# Substitutions in a nanobody against dodecin

The target is dodecin from Clostridia: MDIEKHLIITGTSETSWKDAITKTITEASKTIDYISGIKILEQRAKIDGNKISEYFVDLDLTFLIDLNRKDDK

The starting nanobody, numbered sequentially along its chain: QLQLVESGGGLVQAGGSMRLSCAASGSISDKTMGWHRQAPGKQRELVAAISGTVLIYDDSVKGRFTISRDNTKNTVYLQMNSLKVEDTAVYYCARIDGIFRLEDNYWGQGTQVTVSS

Co-folded model of the target and the binder:
């Protein structure tokens, strides 16, 4: 059984909040192994000229630390 | 070989602010860059990282610390506000290839941050 850890991660998209979530998880996976879940903390948008120009998400990202780790705490 | 040089550390009163800088010897624009810290008797732990437009924070610093970078200067910054005694540590700039695998990362020499009450 691995230990569950959490990190707070933010990301953005010009298309949608769903796309922002997907891209943020993909980018985080480059340096975080065993991502197991997310919680959406906040959805925000930037408004320019009465239109949404950018979508933002804040996520609580859940991941697992391997029990066979050498350099973990 | 990538070289990372931290600056900006020192002594600060609790509740105060401090800004750390990390100058890289090469391009960092497509890399995950960040800051770890190590307090006496503890393992080096992630504080914050930036990858493209994605920002990553340990829960203990979210809302108080802000990571940013200037790709034209190959420099990463950590703005630290509302500092607490518990933030006292050596802060290391890193190119992060693996958050769990500390030996996979490229480290600076570290800069001491001491928060006094």
């Amino acid at each position: 059984m691995d230990i569950e850890k959490h990190l707070i991660i933010t990301g953005t998209s010009e298309t949608s909040w769903k796309d922002a979530i997907t891209k943020t998880i993909t980018e985080a996976s480059k340096t975080i192994d065993y991502i197991s879940g997310i919680k959406i903390l906040e959805q925000r948008a930037k408004i320019d000229g009465n239109k949404i120009s950018e979508y933002f998400v804040d996520l609580d990202l859940t991941f697992l630390i391997d029990l066979n780790r050498k350099d973990d705490k | 070989q990538l070289q990372l040089v931290e600056s900006g550390g020192g002594l600060v009163q609790a509740g105060g602010s401090m800004r750390l800088s990390c100058a890289a010897s090469g391009s960092i624009s497509d890399k995950t860059m960040g800051w770890h810290r190590q307090a006496p008797g503890k393992q080096r732990e992630l504080v914050a990282a930036i990858s493209g437009t994605v920002l990553i924070y340990d829960d203990s610093v979210k809302g108080r610390f802000t990571i940013s970078r200037d790709n034209t200067k190959n420099t990463v910054y950590l703005q630290m506000n509302s500092l607490k005694v518990e933030d006292t540590a050596v802060y290391y700039c890193a190119r992060i290839d693996g958050i769990f695998r500390l030996e996979d990362n490229y480290w600076g020499q570290g800069t001491q941050v001491t928060v006094s009450s």

All structures and binding changes here are computed by a model, and none is measured.

Step 1. S51K replaces a CDR2 serine that rests against target E27 and hydrogen-bonds to it. With S51K in place, the binder is predicted to bind far worse than its parent, the starting design. The variant cannot be placed on the target reliably, so its contacts are unknown. Lysine could in principle pair with E27, but its length and the positive charge of nearby target K30 may count against it. S51 stays.

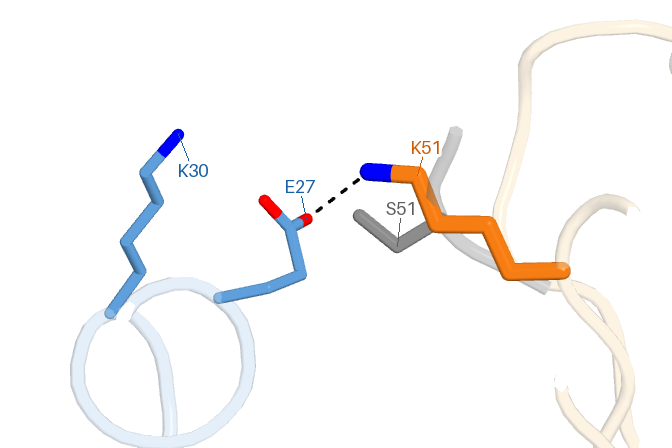
S51K beside target E27 and K30, with the old side chain in gray, the new one in orange and target residues in blue. Here and below, any dashes link polar atoms that lie close in one sampled model; some don't hold up in repeat predictions, and the text doesn't count them.

Step 2. I96D puts a carboxylate in CDR3, where isoleucine lies against target T31. Once I96D is in the sequence, predicted affinity is much lower. Again the model settles on no dependable arrangement of the complex. A likely cause is that aspartate gives up a nonpolar contact and brings a charge that is costly to shield from water. The parent keeps I96.

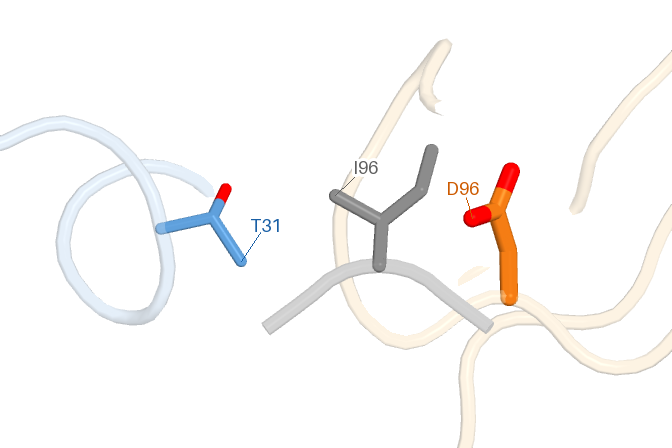
I96D shown with target T31.

Step 3. L55S changes a CDR2 residue whose backbone hydrogen-bonds to the backbone of T10, in a target strand. The variant's modelled grip is looser than the parent's. Serine keeps the same bond, so the contacts do not explain the loss. Leucine may be better at holding this segment in the extended shape needed to pair with a strand, and it is retained.

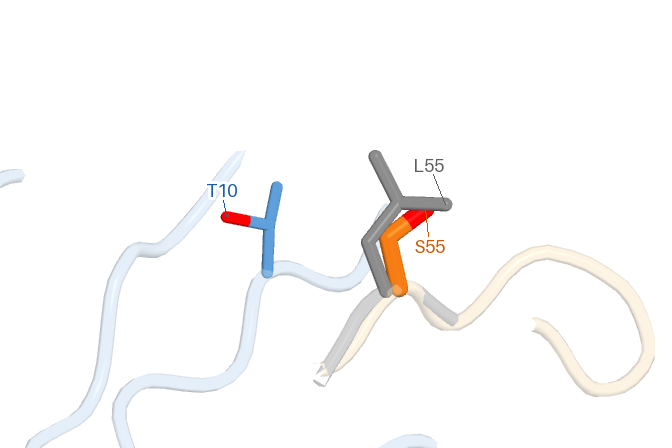
L55S next to target T10.

Step 4. G98S adds a small polar side chain to a CDR3 position that only grazes target T31. When G98S is introduced into the parent, computed binding is greatly improved. Serine's contact with T31 is just as faint, so no new interaction accounts for the gain. One possibility is that replacing flexible glycine steadies the loop in a shape that suits the target. The G98S variant becomes the parent.

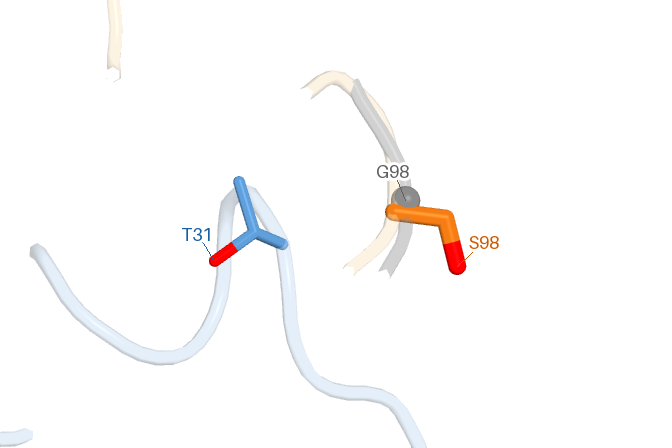
G98S with target T31 in view.

Step 5. S98Q exchanges that serine, with its marginal contact to target T31, for a longer neutral amide. Predicted binding deteriorates sharply after the substitution. Yet glutamine forms hydrogen bonds to the backbone of target T31 and to target D33, so the contacts alone would suggest a gain. These bonds may not repay the cost of ordering the side chain and stripping water from the polar groups. S98 stays.

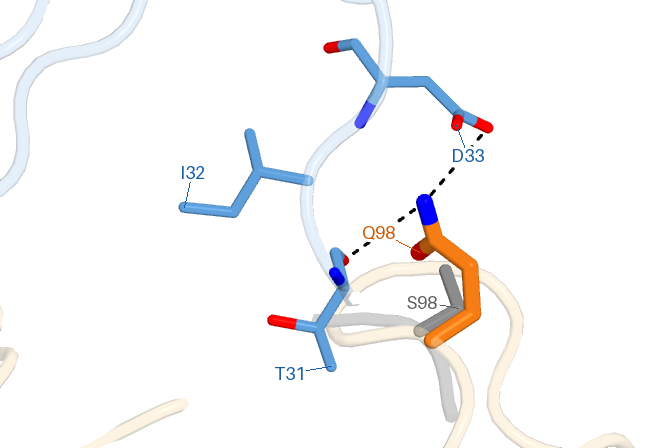
S98Q alongside target T31, I32 and D33.

Step 6. R101N removes a CDR3 arginine that forms a salt bridge with D33, in a target loop. With R101N in place, the binder is expected to bind far worse. Asparagine finds no lasting partner on the target. It is shorter than arginine and uncharged, so it probably forfeits both reach and attraction to the acidic residues in this region. The parent is unchanged.

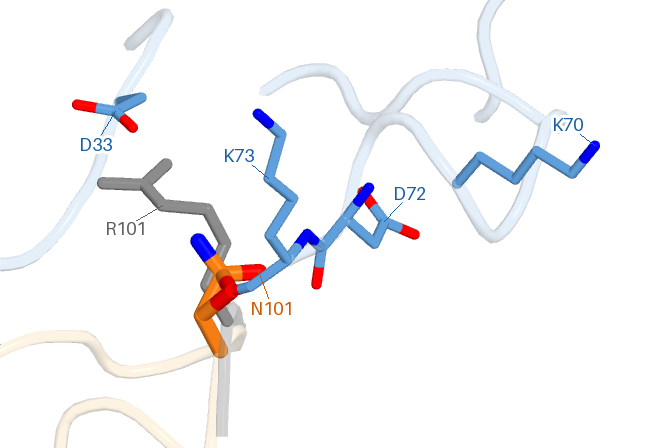
R101N with target D33, K70, D72 and K73.

Step 7. R101G takes away the whole side chain that pairs with target D33. Once R101G is in the sequence, computed affinity is lower. Glycine makes no persistent contact with the target, and the missing positive charge is again a plausible cause. The contacts do not show why the penalty is milder than with asparagine. R101 is kept.

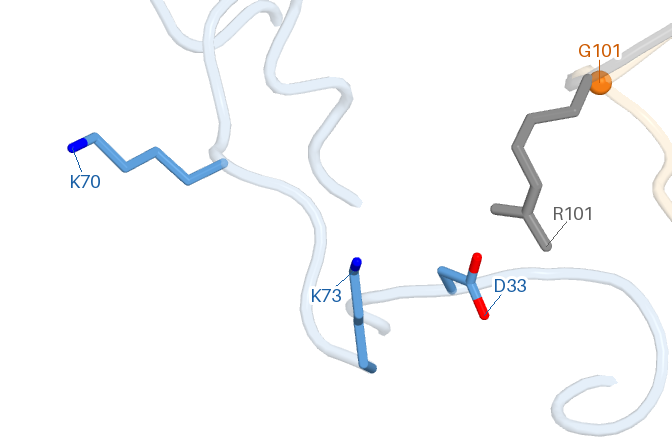
R101G with target D33, K70 and K73.

Step 8. S51R places arginine where the CDR2 serine hydrogen-bonds to E27 on the target helix. The variant's predicted hold on the target is looser than before. Arginine forms a salt bridge with E27, but it lies against target K30 as well, bringing like charges together. Taken with S51K, this suggests that a small neutral side chain serves E27 better than a long cation that must also face K30. The parent retains serine.

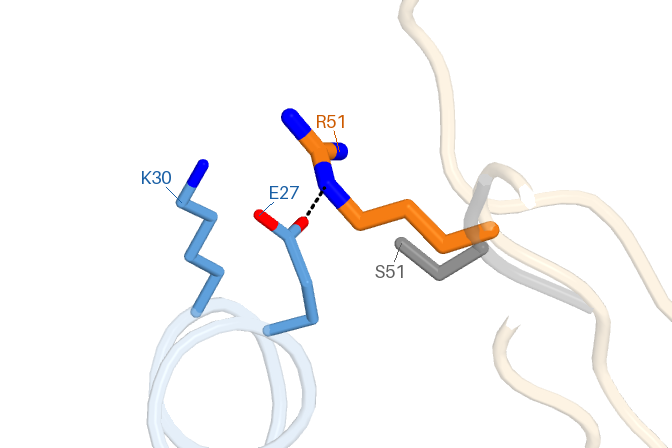
S51R beside target E27 and K30.

Step 9. S98R puts a long, positive side chain in place of the serine that brushes target T31. When it is introduced into the parent, modelled binding is essentially unchanged. Arginine hydrogen-bonds to the backbone of target K30, leans on T31 and forms a salt bridge with D33. The charge pairing may offset the cost of fixing a long side chain here, which neutral glutamine could not do. The substitution is not carried forward.

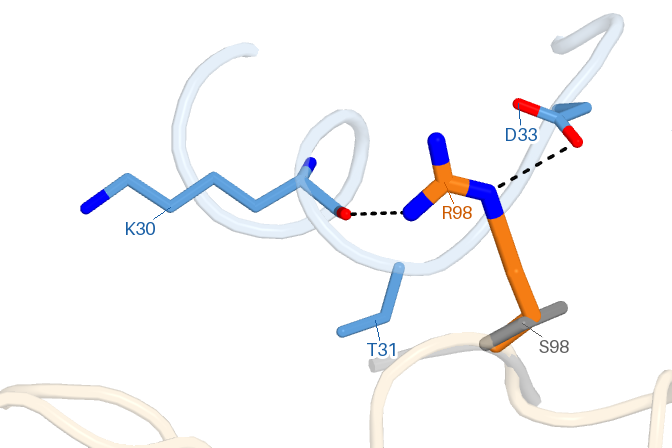
S98R with target K30, T31 and D33.

Step 10. E103D shortens a CDR3 glutamate that, in the parent, forms a salt bridge with target K70. Predicted binding remains comparable after the change. Aspartate loses the bridge and has no consistent contact with the target. The pairing with K70 therefore seems to be worth little, as is common for salt bridges between flexible side chains in loops. E103 stays.

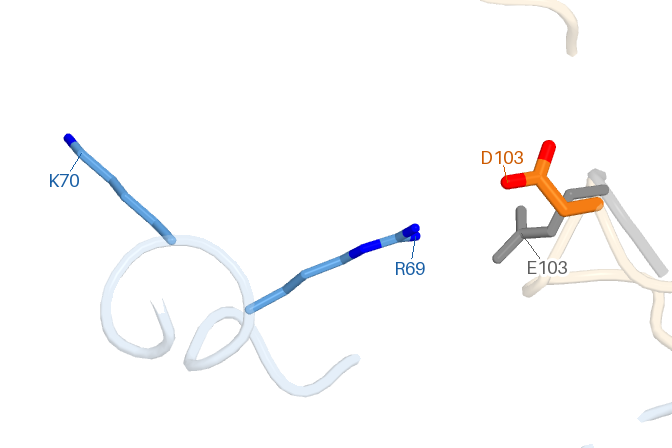
E103D shown with target R69 and K70.

Step 11. S98K substitutes lysine for the serine at the edge of target T31. With S98K in place, the binder is predicted to bind about as well as the parent. Lysine hydrogen-bonds to the backbone of target K30, lies along T31 and D33, and pairs its charge with D33. As with arginine, the salt bridge may just cover the cost of a longer side chain. Serine remains in the parent.

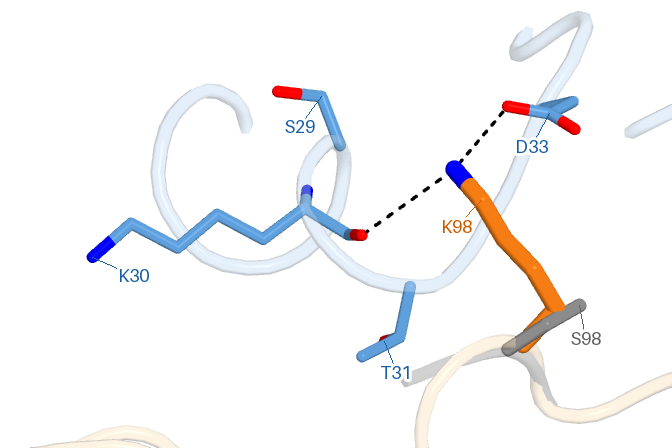
S98K with target S29, K30, T31 and D33.

Step 12. I56V trims a carbon from a CDR2 isoleucine that sits against L7 and I9 of the target strand. Once I56V is in the sequence, expected affinity is lower. Valine still touches both residues, and binder V54 gains a contact with target I9. However, binder L46 parts from target L7, while binder Y57 loses its backbone hydrogen bond to target I8 and binder K62 its contact there. The bulk of isoleucine probably helps seat this whole edge of the nanobody, and I56 is kept.

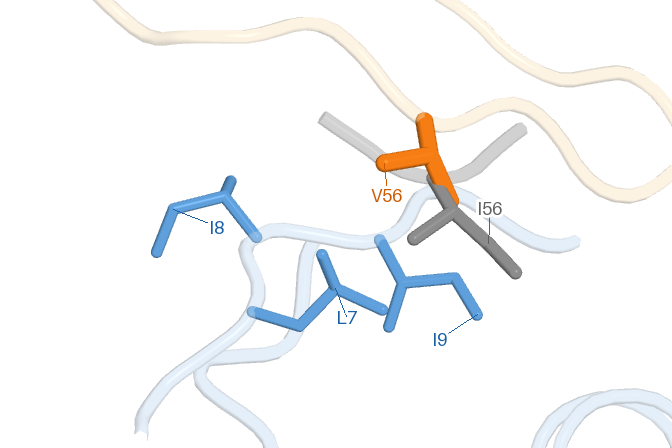
I56V beside target L7, I8 and I9.

Step 13. D97P brings proline into CDR3 at a residue with only glancing contact to target K30 and T31. The variant's computed grip is looser than the parent's. Proline skims the same residues, but neighbouring binder I96 no longer rests on T31. The ring's restriction of the backbone may shift the loop enough to pull I96 away. D97 stays.

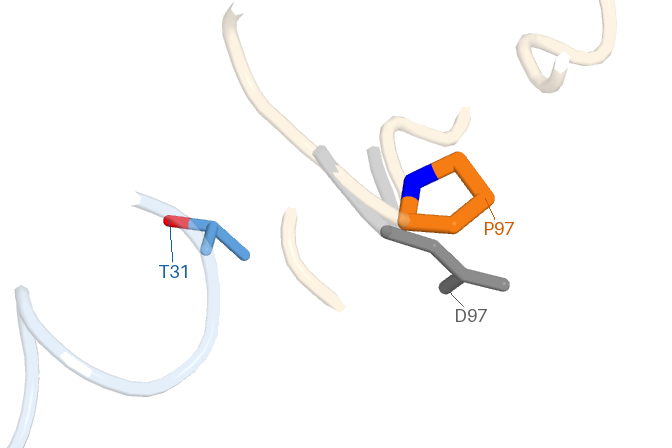
D97P shown with target T31.

Step 14. R101E reverses the charge of the arginine paired with target D33. When R101E enters the parent, predicted binding is weakened. Glutamate gives up D33 and forms a salt bridge with target R69 instead. That new pair apparently cannot replace a positive charge at this position, in line with the losses for asparagine and glycine. The parent keeps arginine.

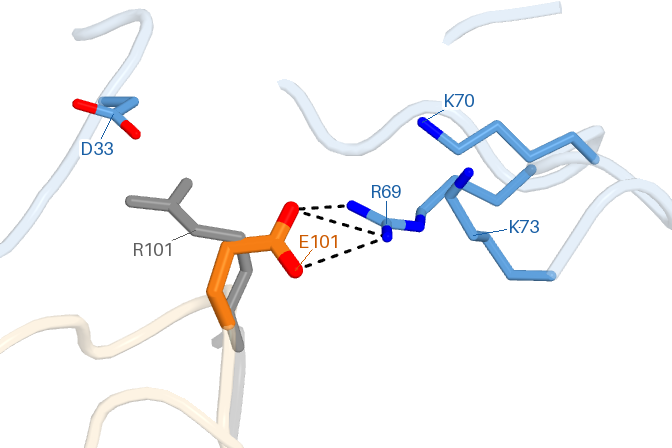
R101E with target D33, R69, K70 and K73.

Step 15. R101K swaps the same arginine, bridged to target D33, for lysine. Modelled binding remains comparable after the swap. Lysine does not keep the bridge and sits near the like charge of target R69, so its direct contacts do not explain the tolerance. Across the variants at 101, positive charge seems to matter more than a particular pairing, perhaps through longer-range attraction to target D33, D71 and D72. R101 is retained.

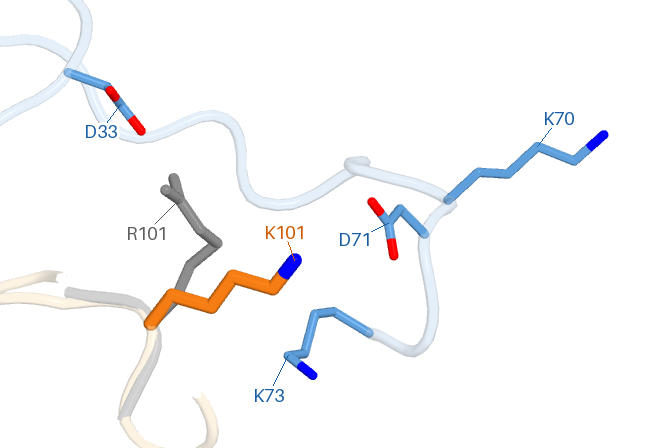
R101K with target D33, K70, D71 and K73.

Step 16. F100Q replaces a CDR3 phenylalanine whose ring, in the parent, lies against target I65. With F100Q in place, the binder is predicted to bind better. Glutamine keeps that contact, also touches target D33 and F63, and hydrogen-bonds to the backbones of target D33 and L64. An amide can both donate and accept hydrogen bonds, so it likely satisfies backbone groups that a phenyl ring cannot. The parent is now G98S+F100Q.

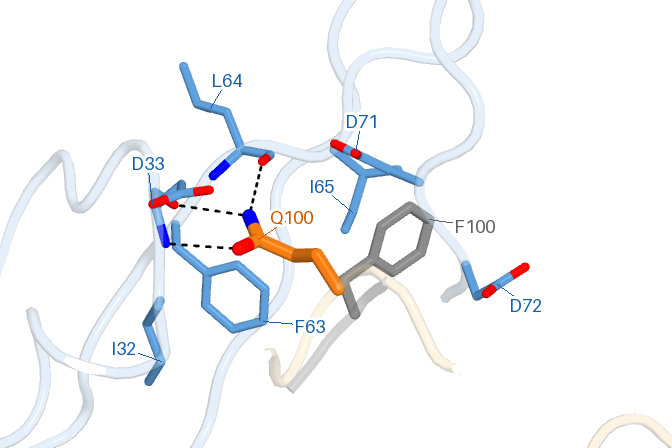
F100Q among target I32, D33, F63, L64 and I65.

Step 17. I56F puts an aromatic ring where isoleucine meets target L7 and I9. Once I56F is in the sequence, predicted affinity is about the same. Phenylalanine keeps I9, leaves L7 and reaches target A28 and I32, while binder Q100 also picks up a contact with I32. The gains and the loss appear to balance, suggesting that this nonpolar site accepts a larger residue more readily than a smaller one. I56 stays.

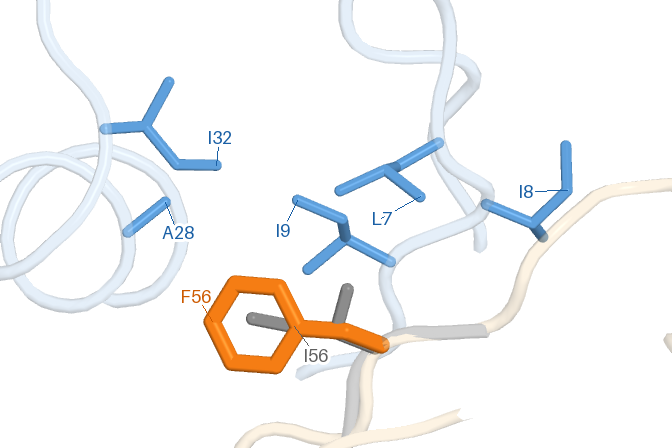
I56F with target L7, I8, I9, A28 and I32.

Step 18. D58R reverses the charge of a CDR2 aspartate that scarcely reaches target L7. The variant's modelled grip is neither tighter nor looser to any clear degree. Arginine has the same faint contact with L7 and finds no charged partner, so the position probably lies too far out for its charge to matter. The parent is unchanged.

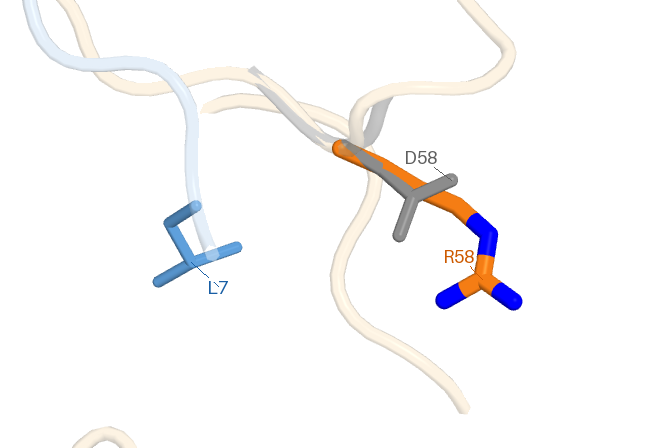
D58R shown with target L7.

The highest-ranked variant in the series is G98S+F100Q, which has a confidently modelled interface and is predicted to bind far better than the starting design.

Its sequence: QLQLVESGGGLVQAGGSMRLSCAASGSISDKTMGWHRQAPGKQRELVAAISGTVLIYDDSVKGRFTISRDNTKNTVYLQMNSLKVEDTAVYYCARIDSIQRLEDNYWGQGTQVTVSS

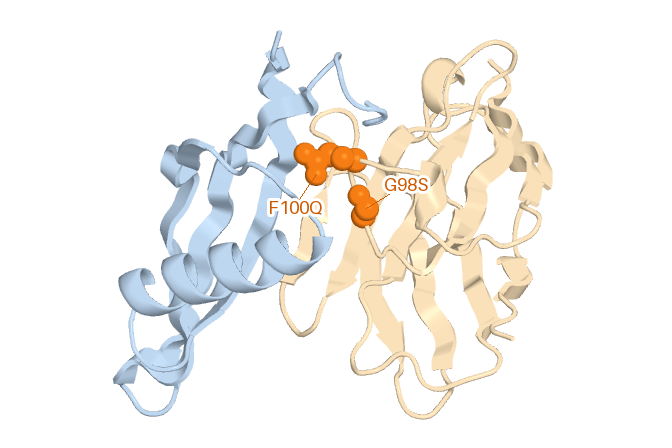
The whole final complex, with the target in pale blue, the binder in pale orange and the side chains of G98S+F100Q as orange spheres.

Along the target strand from L7 to T10, the predictions favor backbone pairing supported by nonpolar side chains. Binder L55 and Y57 hydrogen-bond to the backbones of target T10 and I8, while framework residues L46 and K62 touch target L7 and I8. Leucine is preferred to serine at binder position 55. Position 56 does best with a sizeable hydrophobic residue, with isoleucine and phenylalanine about equal and valine behind.

On the target helix, binder V54 covers T24 and E27, and the predictions favor a small hydrogen-bonding serine at binder position 51 over lysine or arginine. Target T31 is met by binder T32, I96 and I99, the last also through a backbone hydrogen bond. Position 96 is best kept nonpolar, and proline is best avoided at 97. At 98, serine is strongly preferred to glycine or glutamine, while arginine and lysine only match it despite their extra contacts.

Around target D33 and F63 to I65, the predictions favor glutamine at binder position 100, where it can bond to the target backbone. They favor arginine or lysine at 101 over asparagine, glycine or glutamate, although those comparisons all have F100 alongside. In the final model, R101 sits near target R69 without its bridge to D33, so the preference merits rechecking beside Q100. Binder positions 58 and 103 tolerate the substitutions tried, with little effect on predicted binding.